Editing a helical minibinder against a PIN domain protein

The starting design was a 63-residue minibinder that laid two helices against a mostly helical face of its target, a predicted nucleic acid-binding protein with a PIN domain from Balneolaceae. The structures and binding effects described here were all computed, and none was measured in a laboratory.

Target sequence: MAPKLLLDVNVCLDVLLDRKPFVSHSGKIFELGEEGKVALFISGLSFDTLFYVMRPQMGAKKSTDLLKLMLKHIAVAPVNQSVVSKALNANWKDLEDALQYYAALEQGCDFLISRNHTDFKTRELDKIKVLPPIQFLEESFNQK

Starting binder sequence: NEEESDERFEEHIERLEDYNEYVRERGSGGKPLTFYEKMKIIHPYLEIEEEEEEEEEEEEEEQ

Predicted starting complex, target first:
């Protein structure tokens, strides 16, 4: 059974905006998904953040076209009533981070991939392993 | 022209998707492009290279 990974918005932005030096690791995560070695998810709410960041740089049309392209390679984890309720009750400093975490939990993800993983770990996140792209890749290779 | 740039960008994406469809249907010697490979190909067409110094034709004027 391929592990399920929820990608933090910044991991997606690394590839969409060619953000060095991170893009090579974030890009490899997408390649693992296409090889069937992992199943990739992004929260539905993250699209608002993606568009907010991308639009000033390339305009609305190119942003939408790239998001449509990305959507062919990643599934959406819904942000429903249950996810929102749990995120609000968790009292995280960053509600967007909480929404991503609880969307991942509701989707049954095994990992949340984020470079800001230390903020996640201070919240007793025992159910989902939170780590940056480079660490996930190293663990995948080392476990082989 | 932004509309023309947007149309050309969309055509670039369509061309990459058409290539993948062709390769998948024909079973040719090529492999479909990954998302990351597609992004590397189309990223230059986004024209988001901020603060690139453009060569200007200087019209020498006496100031």
């Amino acid at each position: 059974m391929a592990p399920k990974l929820l990608l933090d918005v910044n991991v997606c932005l690394d590839v969409l905006l060619d953000r060095k030096p991170f893009v090579s690791h974030s890009g490899k995560i997408f390649e693992l998904g296409e090889e069937g070695k992992v199943a990739l998810f992004i929260s539905g709410l993250s699209f608002d953040t993606l568009f907010y960041v991308m639009r000033p740089q390339m305009g609305a049309k190119k942003s939408t076209d790239l998001l449509k392209l990305m959507l062919k390679h990643i599934a959406v984890a819904p942000v429903n009533q249950s996810v929102v309720s749990k995120a609000l009750n968790a009292n995280w400093k960053d509600l967007e981070d909480a929404l991503q975490y609880y969307a991942a939990l509701e989707q049954g993800c095994d990992f949340l991939i984020s470079r800001n993983h230390t903020d996640f770990k201070t919240r007793e996140l025992d159910k989902i392993k939170v780590l940056p792209p480079i660490q996930f890749l190293e663990e995948s290779f080392n476990q082989k | 022209n932004e509309e023309e740039s947007d149309e050309r960008f969309e055509e670039h994406i369509e061309r990459l998707e058409d290539y993948n469809e062709y390769v998948r249907e024909r079973g040719s010697g090529g492999k479909p492009l990954t998302f990351y490979e597609k992004m590397k190909i189309i990223h230059p067409y986004l024209e988001i290279e901020e603060e690139e110094e453009e060569e200007e034709e200087e019209e020498e004027e006496e100031q």

The binder's first helix ran past target Lys61, Lys62, Asp65 and Lys72, making largely polar contacts. Its second helix set Phe35, Tyr36 and Met39 against a more hydrophobic patch that included target Val15, Leu66 and Leu69. Each variant was compared with the parent, meaning the best design up to that point.

The first variant had proline in place of Glu10, glutamine in place of Glu17 and phenylalanine in place of Tyr36. The glutamates had formed salt bridges with target Lys61 and Lys72 respectively, while the tyrosine lay against target Val23, Ser24, Gly27 and Glu31. It ranked far lower, with no reliable binding arrangement. Proline cannot donate a backbone hydrogen bond and may have disrupted the first helix, although the other edits could have contributed.

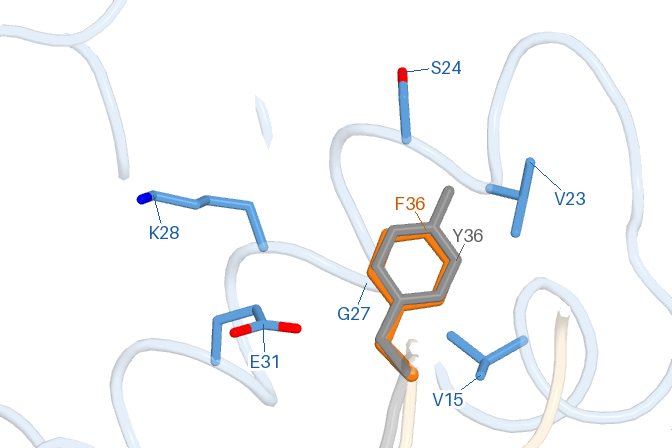
Phenylalanine in place of Tyr36 near target Val23, Ser24, Gly27 and Glu31, with the old side chain gray, the new one orange and target residues blue. These views use one predicted model apiece and draw its polar contacts as dashes; the text counts only contacts that most of the models share.

The next variant put asparagine in place of Asp6, which had paired with target Lys62, and aspartate in place of Glu10, the partner of target Lys61. It was predicted to bind much worse. Asp10 kept its salt bridge, but neutral Asn6 only rested against Lys61. The lost charge pair may have mattered, as may the weaker helix-forming tendency of aspartate compared with glutamate.

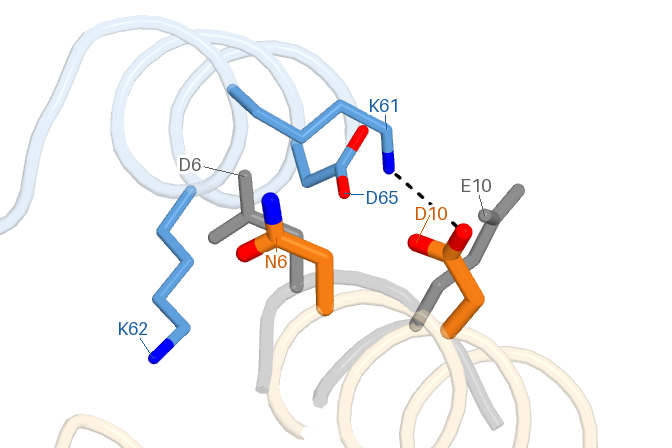
Asparagine in place of Asp6 and aspartate in place of Glu10, beside target Lys61, Lys62 and Asp65.

Tryptophan was then tried in place of both Asp6 and Tyr36, with alanine in place of Ile48. This altered the partner of target Lys62, the ring over target Gly27 and a contact with target Gln57 and Met58. Predicted binding fell sharply, and the complex became uncertain. Added bulk, lost charge and lost packing were all possible causes.

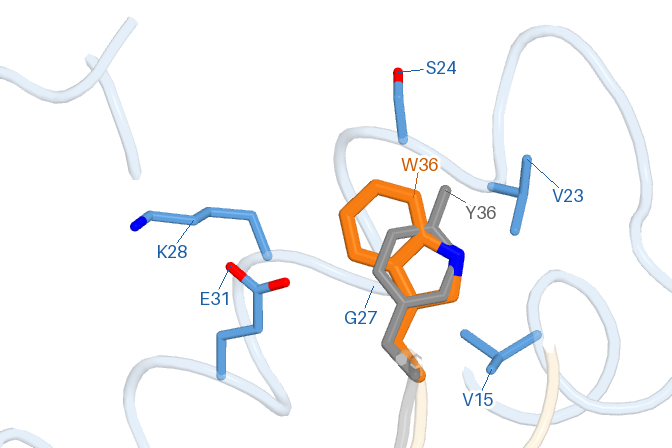
Tryptophan in place of Tyr36, near target Val23, Ser24, Gly27 and Glu31.

Another variant combined leucine in place of Phe9, phenylalanine in place of Tyr36 and lysine in place of Ile48. Phe9 had touched target Lys62 and Leu66, Tyr36 the surface around target Gly27, and Ile48 target Gln57 and Met58. It ranked lower. Phe36 preserved the tyrosine's contacts, whereas Leu9 reached only Lys62 and Lys48 found no steady partner. A charged side chain may have been a poor substitute beside a methionine.

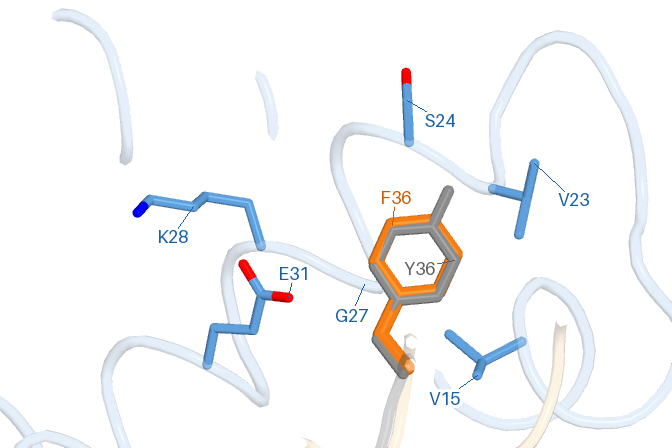
Phenylalanine in place of Tyr36, with target Val15, Val23, Gly27 and Glu31.

Leucine in place of Phe9 was next joined by arginine in place of Glu21 and methionine in place of Lys38. Glu21 had no steady target contact, while Lys38 lay against target Leu69 and hydrogen-bonded to target His73. This variant was predicted to bind better and became the parent, with all three edits retained. Met38 kept the Leu69 contact without the hydrogen bond, Leu9 touched Lys62, and Arg21 remained unengaged. An uncharged chain plausibly suited the neighboring leucine, but no edit was tested alone.

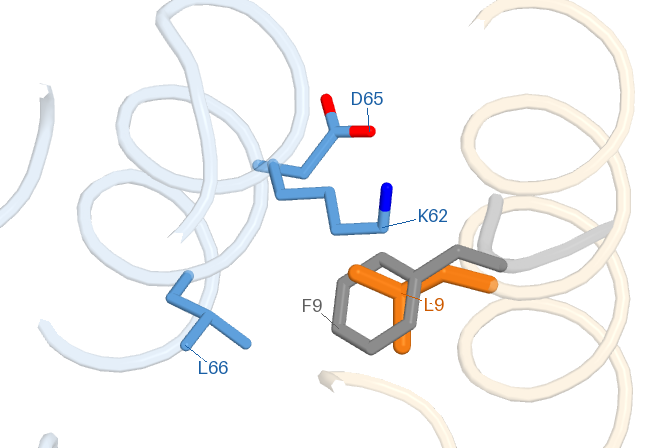
Leucine in place of Phe9, near target Lys62, Asp65 and Leu66.

The new parent received isoleucine in place of Glu17, tyrosine in place of Phe35 and serine in place of Glu37. Glu17 had paired with target Lys72, and Glu37 sat near the like charge of target Glu31. Phe35 was nestled among target Val15, Phe30, Leu69, Met70 and His73. The variant ranked far lower and had no dependable docked position. A hydroxyl in that largely nonpolar pocket, or the missing salt bridge, may have outweighed any relief of repulsion.

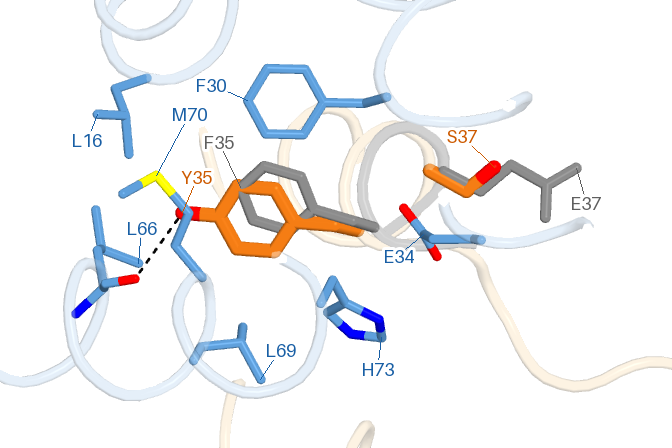
Tyrosine in place of Phe35 and serine in place of Glu37, near target Phe30, Glu34, Leu69 and Met70.

Isoleucine in place of Leu9 came with glutamate in place of Tyr36 and phenylalanine in place of Tyr45. Leu9 had rested on target Lys62, which Tyr45 only grazed, and Tyr36 had covered target Gly27 and Glu31. The edits were predicted to impair binding severely, leaving the binder's placement unresolved. Glutamate at position 36 would have exchanged a broad ring for a negative charge near Glu31, a likely source of repulsion.

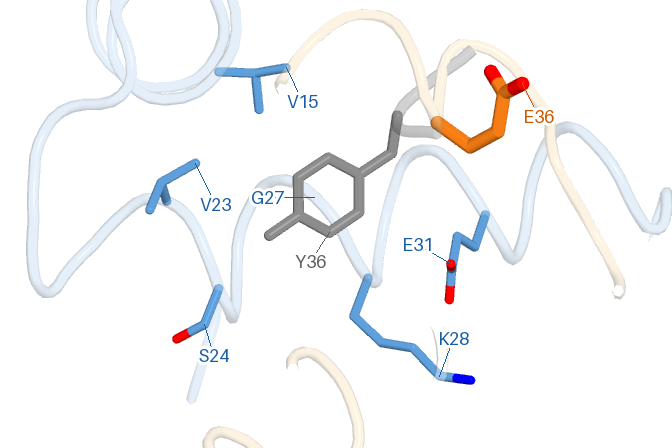
Glutamate in place of Tyr36, near target Gly27, Lys28 and Glu31.

The following variant restored phenylalanine in place of Leu9, beside target Lys62, and put glutamate in place of both Phe35 and Met39. Phe35 had filled the pocket, and Met39 had touched target Val15, Leu16 and Leu66. It ranked far lower, without a credible complex. The starting design had accommodated Phe9, so the likelier cause was the cost of stripping water from carboxylates on a hydrophobic surface.

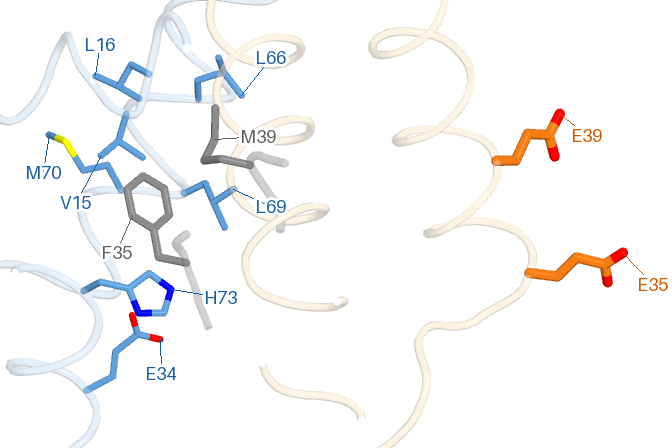
Glutamate in place of Phe35 and Met39, overlaid on the parent's pose near target Val15, Leu16, Leu66 and Leu69.

Asparagine in place of Asp6 was revisited, together with lysine in place of Met38 and alanine in place of Glu55. Asp6 had paired with target Lys62, Met38 had touched target Leu69, and Glu55 had no steady partner. The variant was predicted to bind worse. The binder shifted, Lys38 regained its hydrogen bond to target His73, and the Phe35 backbone lost one to target Glu34. Asn6 again lacked the salt bridge, consistent with a preference for an acid there.

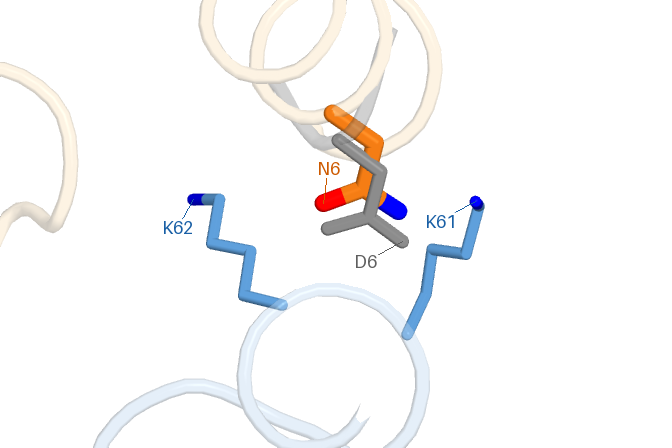
Asparagine in place of Asp6, beside target Lys61 and Lys62.

Two conservative edits followed: aspartate in place of Glu10, which had paired with target Lys61, and leucine in place of Ile48, near target Met58. The result ranked lower. Asp10 still reached Lys61, but Leu48 made no steady contact, and binder Asp6 lost its salt bridge to target Lys62. Small changes in shape apparently disturbed a contact beyond the edited positions.

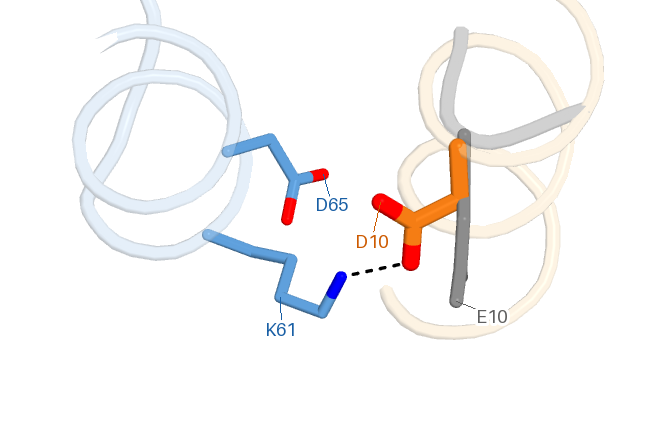
Aspartate in place of Glu10, with target Lys61 and Asp65.

The next variant had tyrosine in place of Thr34, lysine in place of Phe35 and isoleucine in place of Leu46. Thr34, in the loop, had hydrogen-bonded to target Glu31, Phe35 had occupied the pocket, and Leu46 had touched target Met58 and Leu66. It was predicted to bind far worse, with no trustworthy placement. A positive charge probably suited the pocket no better than a negative one.

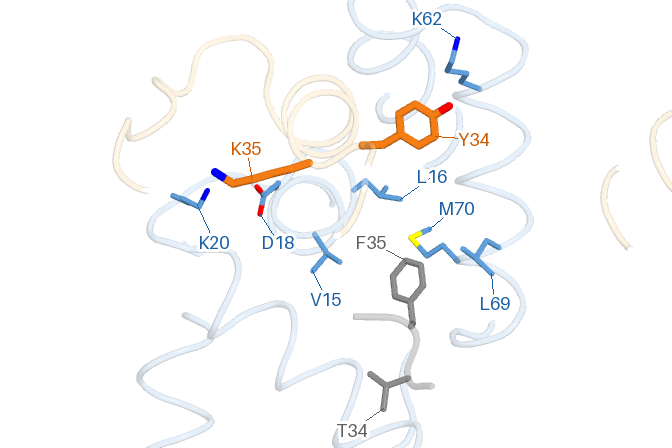
Tyrosine in place of Thr34 and lysine in place of Phe35, overlaid on the parent's pose with target Val15, Leu16, Leu69 and Met70.

Along the first helix, lysine in place of Leu9 was combined with alanine in place of Glu10 and histidine in place of Glu17. The old residues had met target Lys62, Lys61 and Lys72 respectively. This variant ranked far lower, and its docking was uncertain. Removing acids while adding a lysine presumably made the helix a poor match for the target's positive charges.

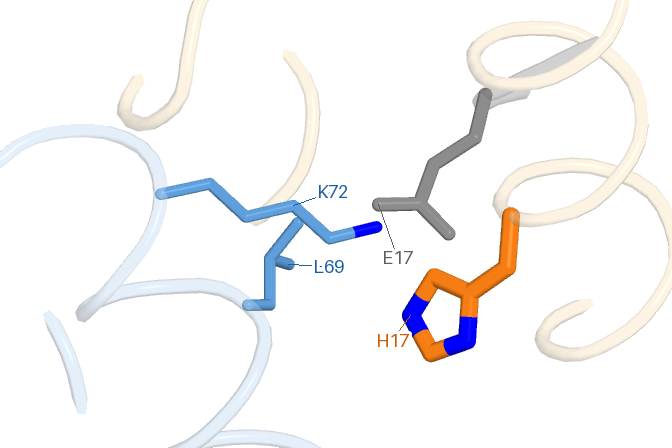
Histidine in place of Glu17, near target Leu69 and Lys72.

Asparagine in place of Leu9, against target Lys62, was then paired with leucine in place of Phe35, in the pocket. Predicted binding was much worse, and no convincing complex emerged. Leucine is hydrophobic but smaller than phenylalanine, so the pocket may have required the ring's size and shape. Asparagine, a poor helix former, could also have been responsible.

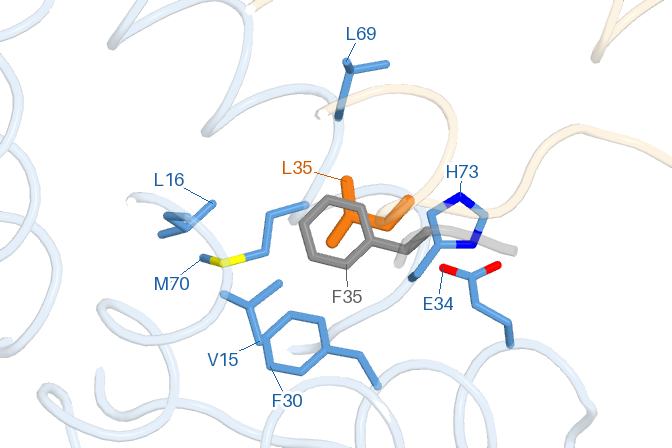
Leucine in place of Phe35, among target Val15, Phe30, Leu69, Met70 and His73.

Another variant carried alanine in place of Glu17, glutamine in place of Tyr45 and isoleucine in place of Leu46. Glu17 had engaged target Leu69 and Lys72, Tyr45 had brushed target Lys62, and Leu46 had touched target Met58 and Leu66. It ranked far lower. Ile46 kept those contacts, but Ala17 and Gln45 had no steady partners. Binder Ser5 and Asp6 also released Lys62, which paired with binder Glu49 instead. The first helix seemed to have lost its hold at both ends.

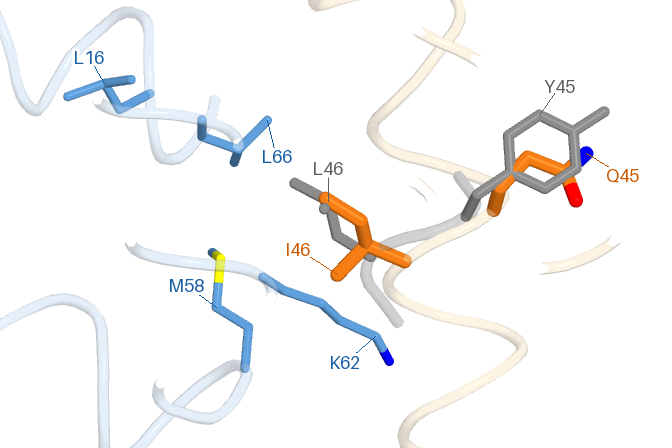
Glutamine in place of Tyr45 and isoleucine in place of Leu46, near target Met58, Lys62 and Leu66.

Next came glutamine in place of Glu2, which had only skimmed target Gly59 and Lys62, and alanine in place of Pro44, which had no steady contact. The pair was predicted to improve binding, and both edits passed into a new parent. Gln2 remained peripheral and Ala44 unengaged. Binder Ile42 now touched target Leu66, Leu46 traded target Met58 and Leu66 for Lys62, and Ile48 left Met58. These contacts did not clearly explain the gain, though removing a proline may have made the second helix more regular.

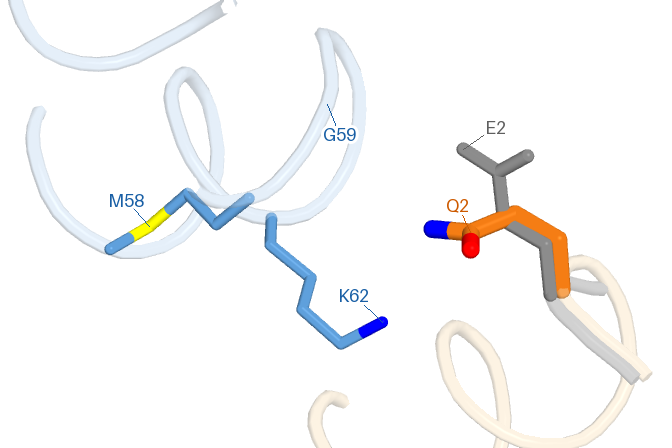
Glutamine in place of Glu2, near target Met58, Gly59 and Lys62.

This parent was given serine in place of Glu17, methionine in place of Phe35 and tryptophan in place of Met39. The edits touched the salt bridge to target Lys72, the pocket, and the packing against target Val15, Leu16 and Leu66. The variant ranked far lower, with no well-defined binding mode. Methionine may have underfilled the pocket while tryptophan crowded its neighbors, and the charge pair was sacrificed too.

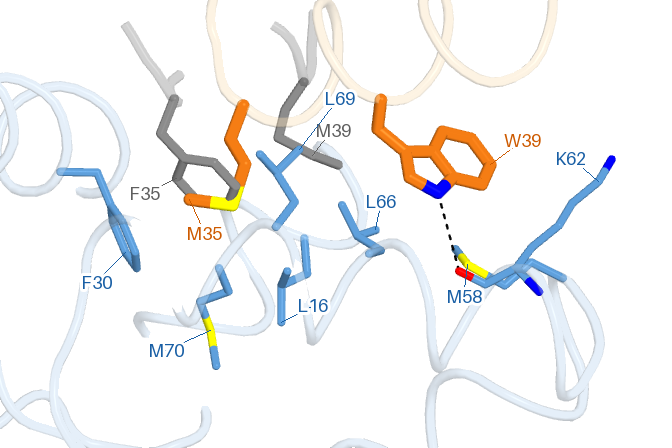
Methionine in place of Phe35 and tryptophan in place of Met39, near target Leu16, Phe30, Leu66 and Met70.

Aspartate in place of Glu10 returned, with arginine in place of Thr34 and isoleucine in place of Tyr36. Glu10 had paired with target Lys61, Thr34 had hydrogen-bonded to target Glu31, and Tyr36 had spanned target Val23 to Glu31. The variant was predicted to bind worse. Asp10 kept its pairing and Arg34 formed a salt bridge with target Glu35, but the threonine's hydrogen bond disappeared. Ile36 reached target Val15 while losing Val23 and Ser24. The new charge pair apparently did not offset the other changes.

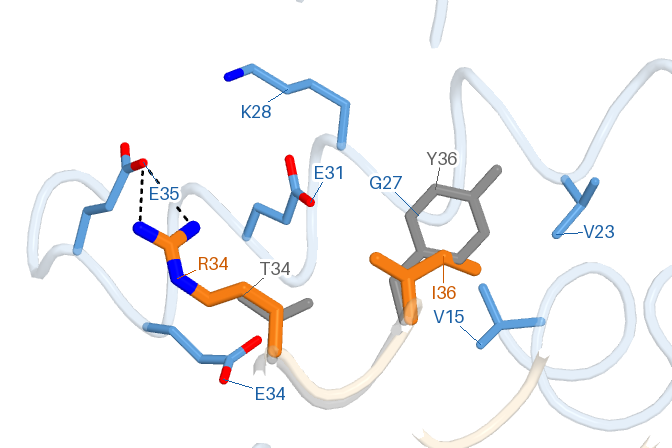
Arginine in place of Thr34 and isoleucine in place of Tyr36, near target Val15, Gly27, Glu31 and Glu35.

Alanine in place of Glu10 was then combined with glutamine in place of Glu53 and aspartate in place of Glu57. Glu10 had sat between the attraction of target Lys61 and the repulsion of target Asp65, and the other two had no steady partners. The variant ranked about the same, so the parent was kept. Ala10 only grazed Asp65, and the other new residues stayed unengaged. Losing both attraction and repulsion may have roughly canceled out.

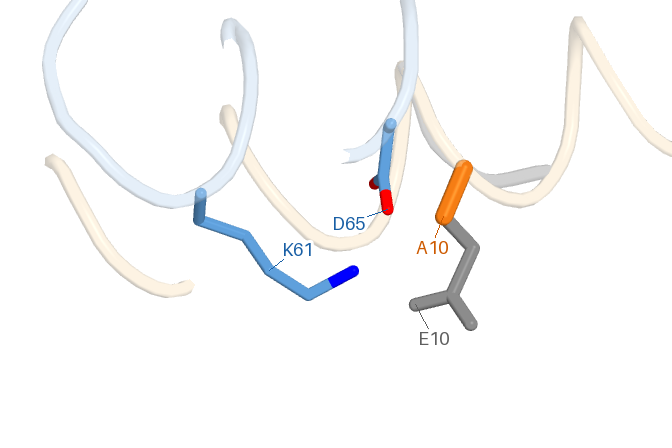
Alanine in place of Glu10, beside target Lys61 and Asp65.

The best design overall therefore differed from the start by Gln2, Leu9, Arg21, Met38 and Ala44. It ranked higher than the starting design, and its interface was predicted with confidence.

Final binder sequence: NQEESDERLEEHIERLEDYNRYVRERGSGGKPLTFYEMMKIIHAYLEIEEEEEEEEEEEEEEQ

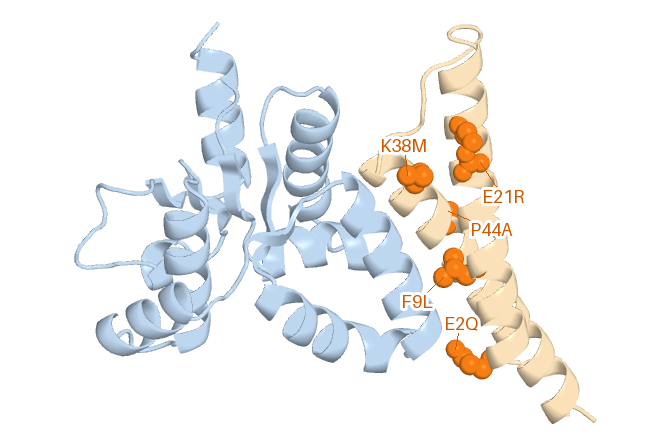
The final complex, with the target pale blue, the binder pale orange and the changed side chains as orange spheres.

Because edits always came in groups, the preferences of single positions remained inferences. The predictions favored a hydrophobic center, with binder Phe35 in the pocket bounded by target Val15, Phe30, Leu69, Met70 and His73. Every variant that replaced it lost a reliable binding arrangement. Beside it, they favored methionine at binder positions 38 and 39, against target Leu69 and Leu16 respectively, and a tyrosine ring at position 36 over target Gly27.

Along the first helix, the predictions favored acids at binder positions 6 and 17, facing target Lys62 and Lys72, and a nonpolar residue at position 9. Position 10 accepted glutamate or alanine, whereas every variant with aspartate there ranked lower. The features to avoid, on these predictions, were charges in the hydrophobic center, tryptophan at positions 36 or 39, and proline within the binding helices.